Engineer: The target is a DUF2833 domain-containing protein from the Klebsiella/Raoultella group, possibly just one domain of it. The site spans helices, strands and loops, and the binder is a nanobody.

Target sequence: MRKVEIVPVTEEHIAAMLPHVRQADRDEFMAAAGMQPAEVIVRAMKSASVSAAGLINGHVVTIFGISPASIITGRGIPWLLSTDLMEQQPVTFLRHCRPVLRDMSRGYRFLENYVDARNHAAKAWLHWLGFRLEDPAPYGLMGLPFHRFTMENKNV

Starting nanobody: QVQLVESGGGSVQPGGSLRLSCVVSGYISSIEGAGWFRQVPGKGLEWVSGIKRSTGTTYYADSVKGRFTISQDNAKNTVYLQMNSLKPEDTAMYYCAALELSPSGFMLRMYWGKGTQVTVSS

The two are predicted to dock like this:
Amino acid sequence: MRKVEIVPVTEEHIAAMLPHVRQADRDEFMAAAGMQPAEVIVRAMKSASVSAAGLINGHVVTIFGISPASIITGRGIPWLLSTDLMEQQPVTFLRHCRPVLRDMSRGYRFLENYVDARNHAAKAWLHWLGFRLEDPAPYGLMGLPFHRFTMENKNV
Amino acid sequence: QVQLVESGGGSVQPGGSLRLSCVVSGYISSIEGAGWFRQVPGKGLEWVSGIKRSTGTTYYADSVKGRFTISQDNAKNTVYLQMNSLKPEDTAMYYCAALELSPSGFMLRMYWGKGTQVTVSS
């Protein structure tokens, strides 16, 4: 039996996760902005209005959140760093993610971000969570193809 | 907001050189990088080169590596593209782009210049 927990992020969670960040996530951060996962998570945690760590059997598998892009217009930037373990057990974790995403997004009219076209698992997770993915276009420092993804919250 | 103005385009013979400049103005404190893209009419946008502002690290498309050099002068908020050994296939409209990185580090906003024409022909 797999036990899923969604908890506040701690420094211990970050330290435990960083060595195990999926290669596709690492490639995405480098292609977009020339960043390593440690820099990404520091920026994400500093800016987040809401964040959480996902655990399976007590082991951190992901850290995720939403950072505001415009408080006045209600626009947010969803983000997620994931591990190989999350990729091995995505259905178990993603079932818990839908209500969490709904709760985290309540204050936002519109969510928007970009995902590397090579990051197939993340694209599948975004589809399952209800995001719309646009066709890929050149993006970022290395001009590699990324999909813009969006979610509109009409009840805000 | 952020505005970009390219200059330095023109006509040259094959084997010639040009230096493109891109002056970035407006609210620039969140600009993390810049890049050059090009477009031949009727074709899609092609990435040429990028530079990370904070480290000076450079990136090049294979088609221009060894011939083109991207650089920056942060004091002047200017990005350059030195184009050497120009070929007829380098003929295109060249666009500068500035890359604003969100505080989260997951979203870039791209600002575009109007472009400068480069023509390489005999």

Analyst: The structures and binding effects here all come from a model, with no assay behind them. Numbering runs sequentially along each chain rather than by an antibody scheme.

Engineer: In the binder, E32 in CDR1 has no stable contact, while L99 in CDR3 rests on target G140 and L141. What does E32Q+L99Q do?

Analyst: It is predicted to be strongly deleterious. The mutant cannot be placed reliably on the target, so no contacts are available to explain why.

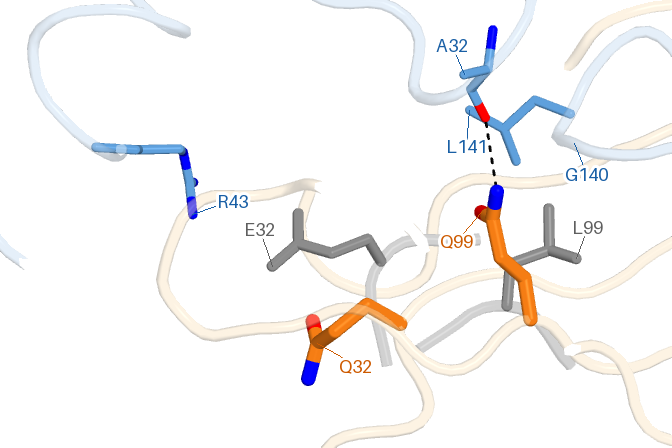
E32Q+L99Q is shown with target A32, R43, G140 and L141, with old side chains gray, new ones orange and target residues blue. In every panel, a dashed line is a polar contact in that particular model; the discussion ignores those that don't recur across predictions.

Engineer: And G33A+K52R? Binder G33 grazes target L141, while K52 in CDR2 lies against it and hydrogen-bonds to the target's A33 backbone.

Analyst: That ranks lower, so the parent sequence stays. The alanine adds little. The arginine bonds to the backbone of target A33 and G34 and pairs with E39, but leaves L141 and approaches R43, where repulsion may offset the gains.

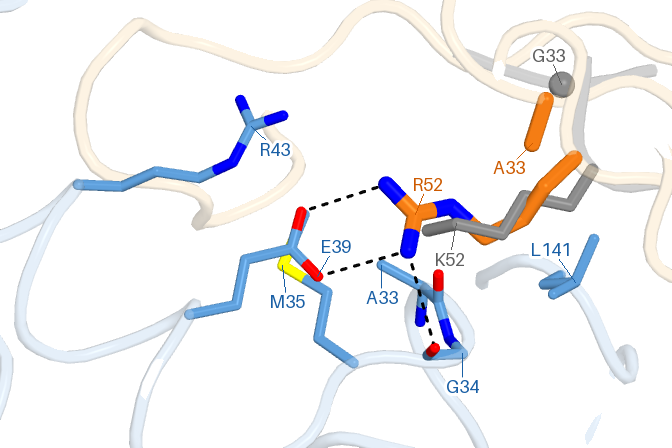
G33A+K52R is shown with target A33, G34, E39, R43 and L141.

Engineer: In CDR3, L101 leans on target M35, and G105 skims M35 and R43. What about L101D+G105D?

Analyst: It ranks far lower. Salt bridges join binder D101 to target R43 and binder R109 to target E112, but packing on target M35 disappears, as does binder L108's on target Y139. Charge pairs seem a poor substitute for that nonpolar contact.

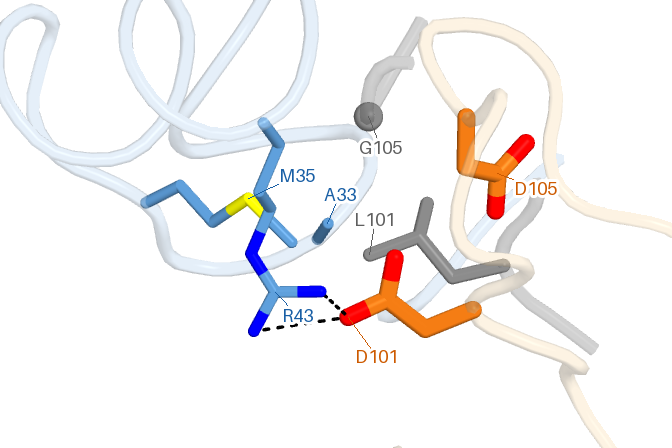
L101D+G105D is shown with target A33, M35 and R43.

Engineer: G50D+G105R replaces two glycines, one in CDR2 brushing target L141, the other brushing M35 and R43. How does it fare?

Analyst: It is predicted to be harmful. The aspartate meets target L141, and the arginine finds no lasting partner. Putting a charge against leucine probably costs favorable contact with water.

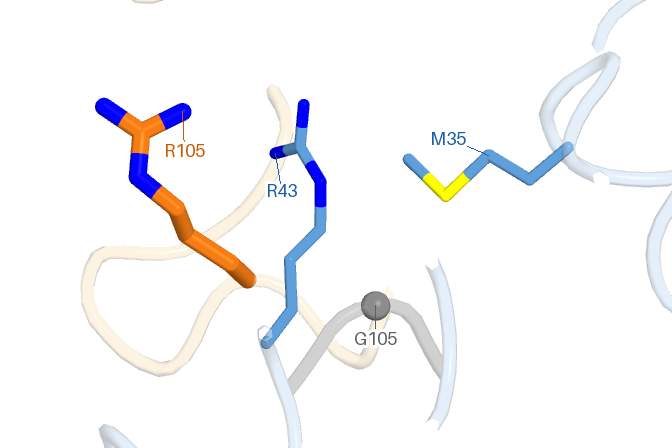
G105R is shown with target M35 and R43.

Engineer: What of E32D+L99I? Binder E32 has no regular partner, and L99 covers target G140 and L141.

Analyst: This mutant ranks lower. The aspartate stays unengaged, and the isoleucine keeps target L141 but loses G140. Branching nearer the backbone may fit this loop less well.

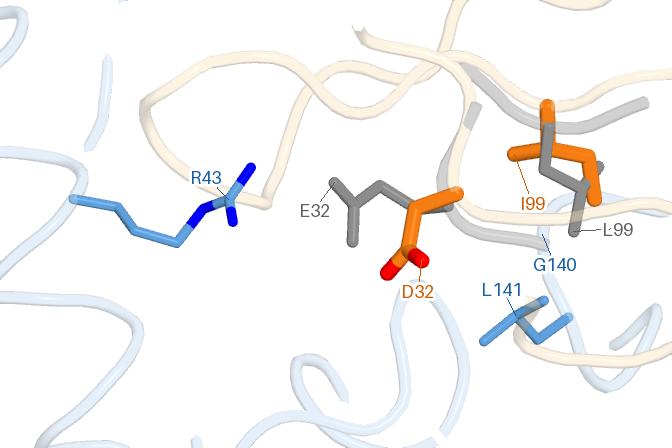
E32D+L99I is shown with target R43, G140 and L141.

Engineer: In CDR3, S104 lightly touches target R43, A44, S47, S67 and I77, and M110 sits against target Y139. How does S104T+M110F compare?

Analyst: It is predicted to be deleterious. The threonine settles against target S47, S67 and I77, and the phenylalanine retains Y139, so the contacts don't explain the decline.

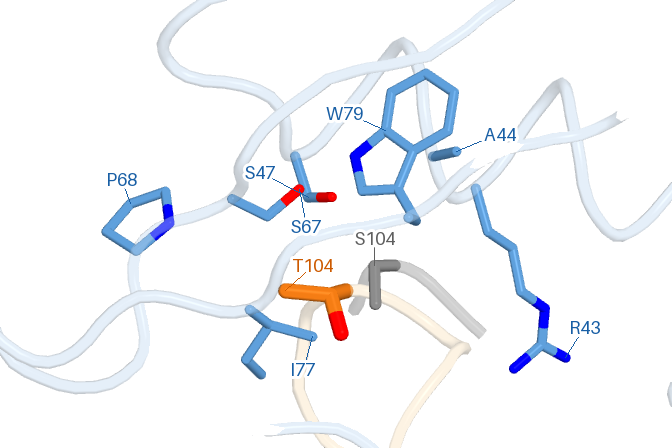
S104T is shown with target R43, A44, S47, S67 and I77.

Engineer: And M107Q+M110I? In CDR3, M107 lies across target I77, E112, N113 and Y114, with M110 on target Y139.

Analyst: The pair ranks lower. The glutamine keeps target I77 and bonds to the E112 backbone, but loses the other strand packing. The isoleucine lets go of target Y139, and binder L108 leaves target A32. Long, flexible methionines may follow these surfaces better.

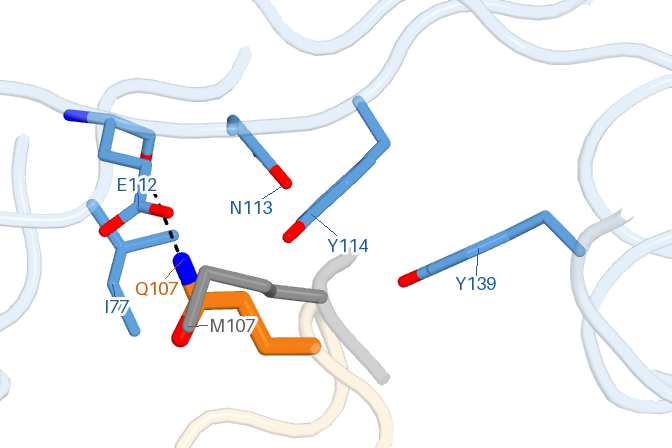
M107Q is shown with target I77, E112, N113, Y114 and Y139.

Engineer: Binder L101 touches target M35, and F106, also in CDR3, meets target F29, V40, W79 and L81. What does L101F+F106L do?

Analyst: It is predicted to be beneficial and becomes the parent sequence. The new phenylalanine spans target A33 and M35, while the leucine sits on A44 and W79. Binder S104 gains a backbone hydrogen bond to target R43, and framework F37 reaches target G143. Redistributing hydrophobic bulk may seat CDR3 better, though neither mutation can be credited alone.

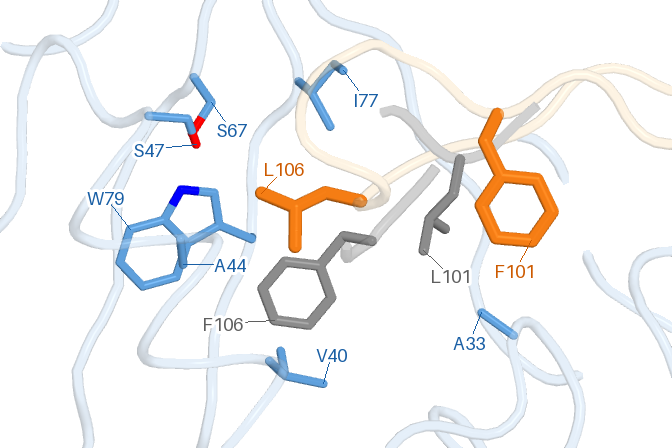
L101F+F106L is shown with target A33, V40, A44 and W79.

Engineer: What about G50R+L108F? Binder G50 grazes target L141, while L108 contacts target Y139 and G140, with a backbone hydrogen bond to Y139.

Analyst: It ranks far lower than the new parent sequence. The arginine packs against target L141 and bonds to its backbone, and the phenylalanine adds target A32, A33 and L141. However, binder K52 and Y59 both lose target L141, and K52 loses its bond to target A33. The larger side chains may crowd out their neighbors.

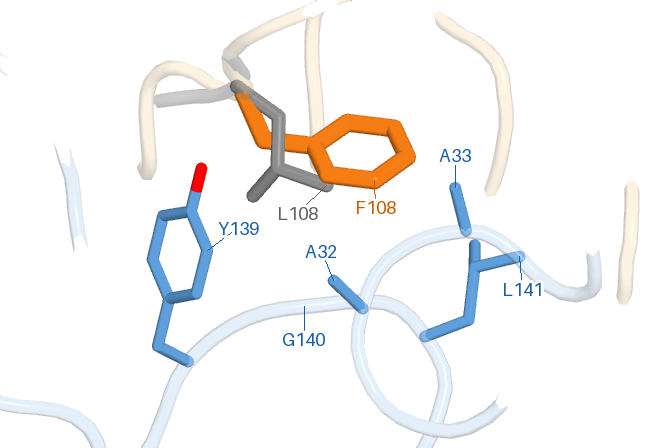
L108F is shown with target A32, A33, Y139, G140 and L141.

Engineer: In CDR3, L99 rests on target G140 and L141, and S102 just reaches target I77. How does L99I+S102P fare?

Analyst: It is predicted to be harmful. The isoleucine keeps both contacts, while the proline has no stable partner. Binder F101 and L108 gain target R43 and A33 respectively, but binder S104 loses its bond to R43. Proline may constrain the loop unfavorably, although the isoleucine could also contribute.

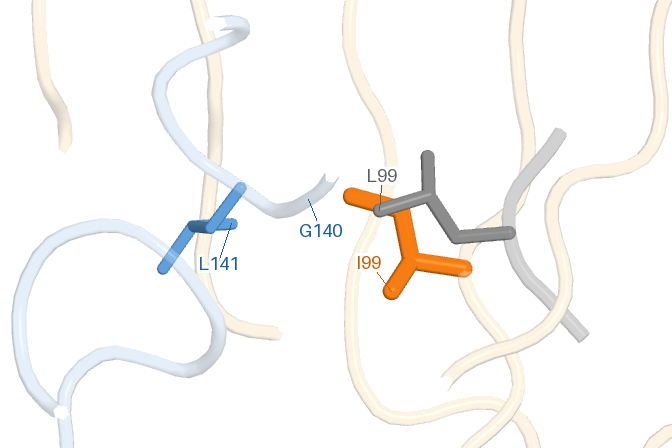
L99I is shown with target G140 and L141.

Engineer: And G50T+R109Y? Binder G50 hardly meets target L141, and R109 in CDR3 has no lasting contact.

Analyst: This mutant ranks higher, and both mutations carry forward. The threonine nestles against target L141 and hydrogen-bonds to its backbone, while the tyrosine skims target A69 and E112. A small, uncharged side chain may fit where aspartate and arginine do not, but the tyrosine's share is unresolved.

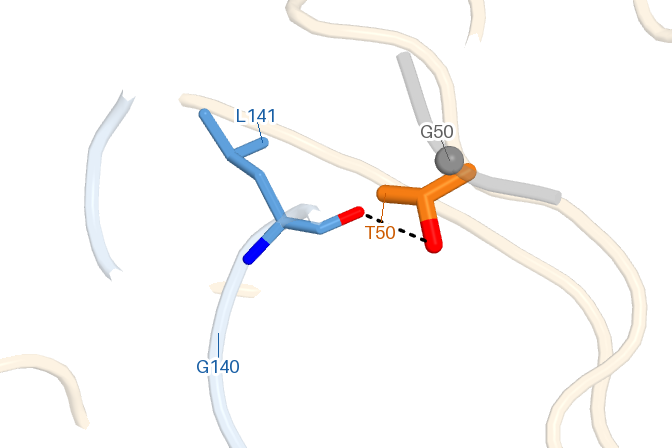
G50T is shown with target G140 and L141.

Engineer: Binder F101 covers target A33 and M35, and G105 brushes target M35 and R43. What happens with F101V+G105A?

Analyst: It is predicted to be very harmful. The valine only grazes target M35 and R43, while the alanine presses on both. Binder L106 gains target V40, and binder L108 gains target A32. These additions apparently cannot make up for losing the ring, glycine's flexibility, or both.

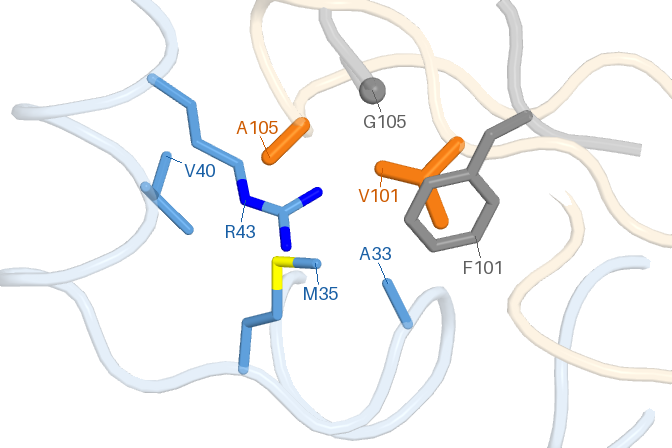
F101V+G105A is shown with target A33, M35, V40 and R43.

Engineer: What of L108S+Y109E? Binder L108 holds target Y139 through packing and a backbone hydrogen bond, and Y109 lightly touches target A69 and E112.

Analyst: It ranks lower. The serine preserves both interactions with target Y139, and the glutamate makes no consistent contact. Serine may bury less surface, or target E112 may repel the glutamate.

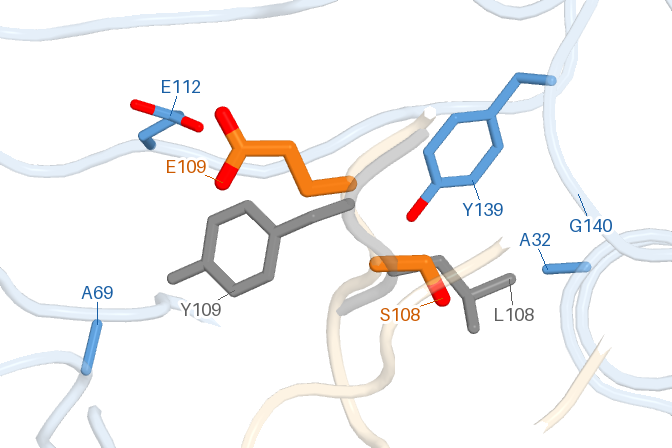
L108S+Y109E is shown with target A69, E112, Y139 and G140.

Engineer: Binder E32 lacks a stable partner, while K52 bonds to the target's A33 backbone and leans on L141. How does E32W+K52L compare?

Analyst: It is predicted to be helpful and becomes the parent sequence. The tryptophan covers target A33 and L141, while the leucine only brushes L141. Target R43 gains a bond from the binder's G105 backbone and packing from L106, though binder Y59 loses target M142 and binder L99 loses target L141. The large ring plausibly takes over the lysine's role of bridging two target loops.

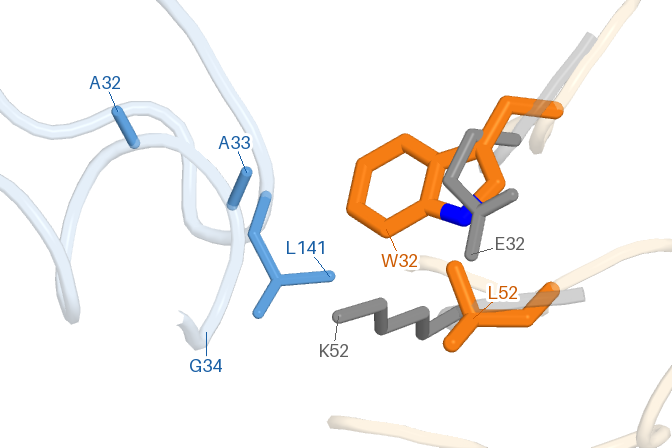
E32W+K52L is shown with target A32, A33, G34 and L141.

Engineer: And Y59K+G105A? Y59 in CDR2 lies on target L141, and binder G105 makes that backbone bond to target R43.

Analyst: It is predicted to be strongly deleterious. The lysine scarcely reaches target L141 and M142, and the alanine touches R43 without the bond. Binder W32 gains a bond to the target's A33 backbone and binder F101 regains target M35, but W32 leaves target L141 and framework F37 leaves target P138. Poorer coverage of that loop and the lost bond may both matter.

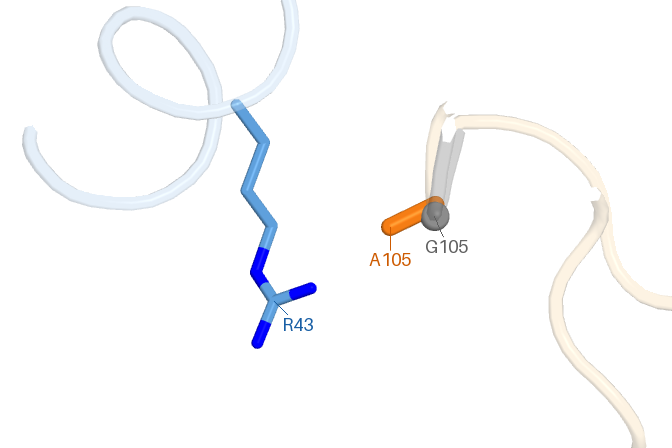
G105A is shown with target R43.

Engineer: Which design is best overall?

Analyst: The one carrying E32W+G50T+K52L+L101F+F106L+R109Y. It ranks far higher than the start, with a confidently predicted interface.

Final sequence: QVQLVESGGGSVQPGGSLRLSCVVSGYISSIWGAGWFRQVPGKGLEWVSTILRSTGTTYYADSVKGRFTISQDNAKNTVYLQMNSLKPEDTAMYYCAALEFSPSGLMLYMYWGKGTQVTVSS

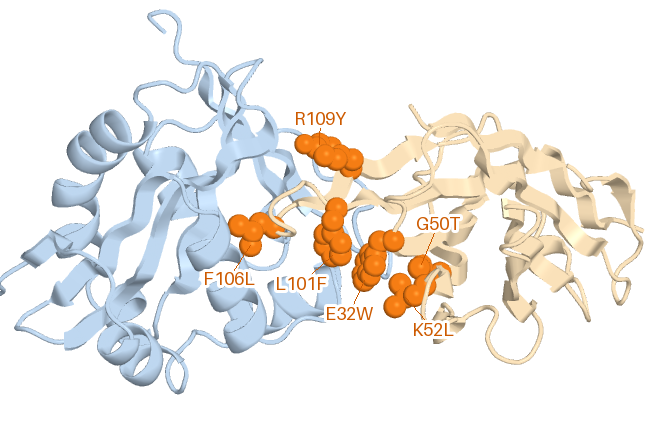
The final complex is shown with the target pale blue, the binder pale orange and side chains that differ from the start as orange spheres.

Engineer: So what does this target want from a binder?

Analyst: The predictions favor aromatic and nonpolar cover for the target loop from P138 to G143. Binder W32, Y59, L99, L108 and M110 supply it alongside framework F37, L45 and W47, while T50 and the L108 backbone add hydrogen bonds. In CDR3, they favor an aromatic ring at 101 against target A33, glycine at 105 beside target R43, leucine at 106 against target A44 and W79, and methionine at 107 across the target strands.

Because the mutations come in pairs, these preferences are inferences. The predictions lean against charge at binder positions 50, 59 and 101, any side chain at 105, proline at 102, and replacing L99, M107, L108 or M110. They also disfavor trading hydrophobic packing for salt bridges.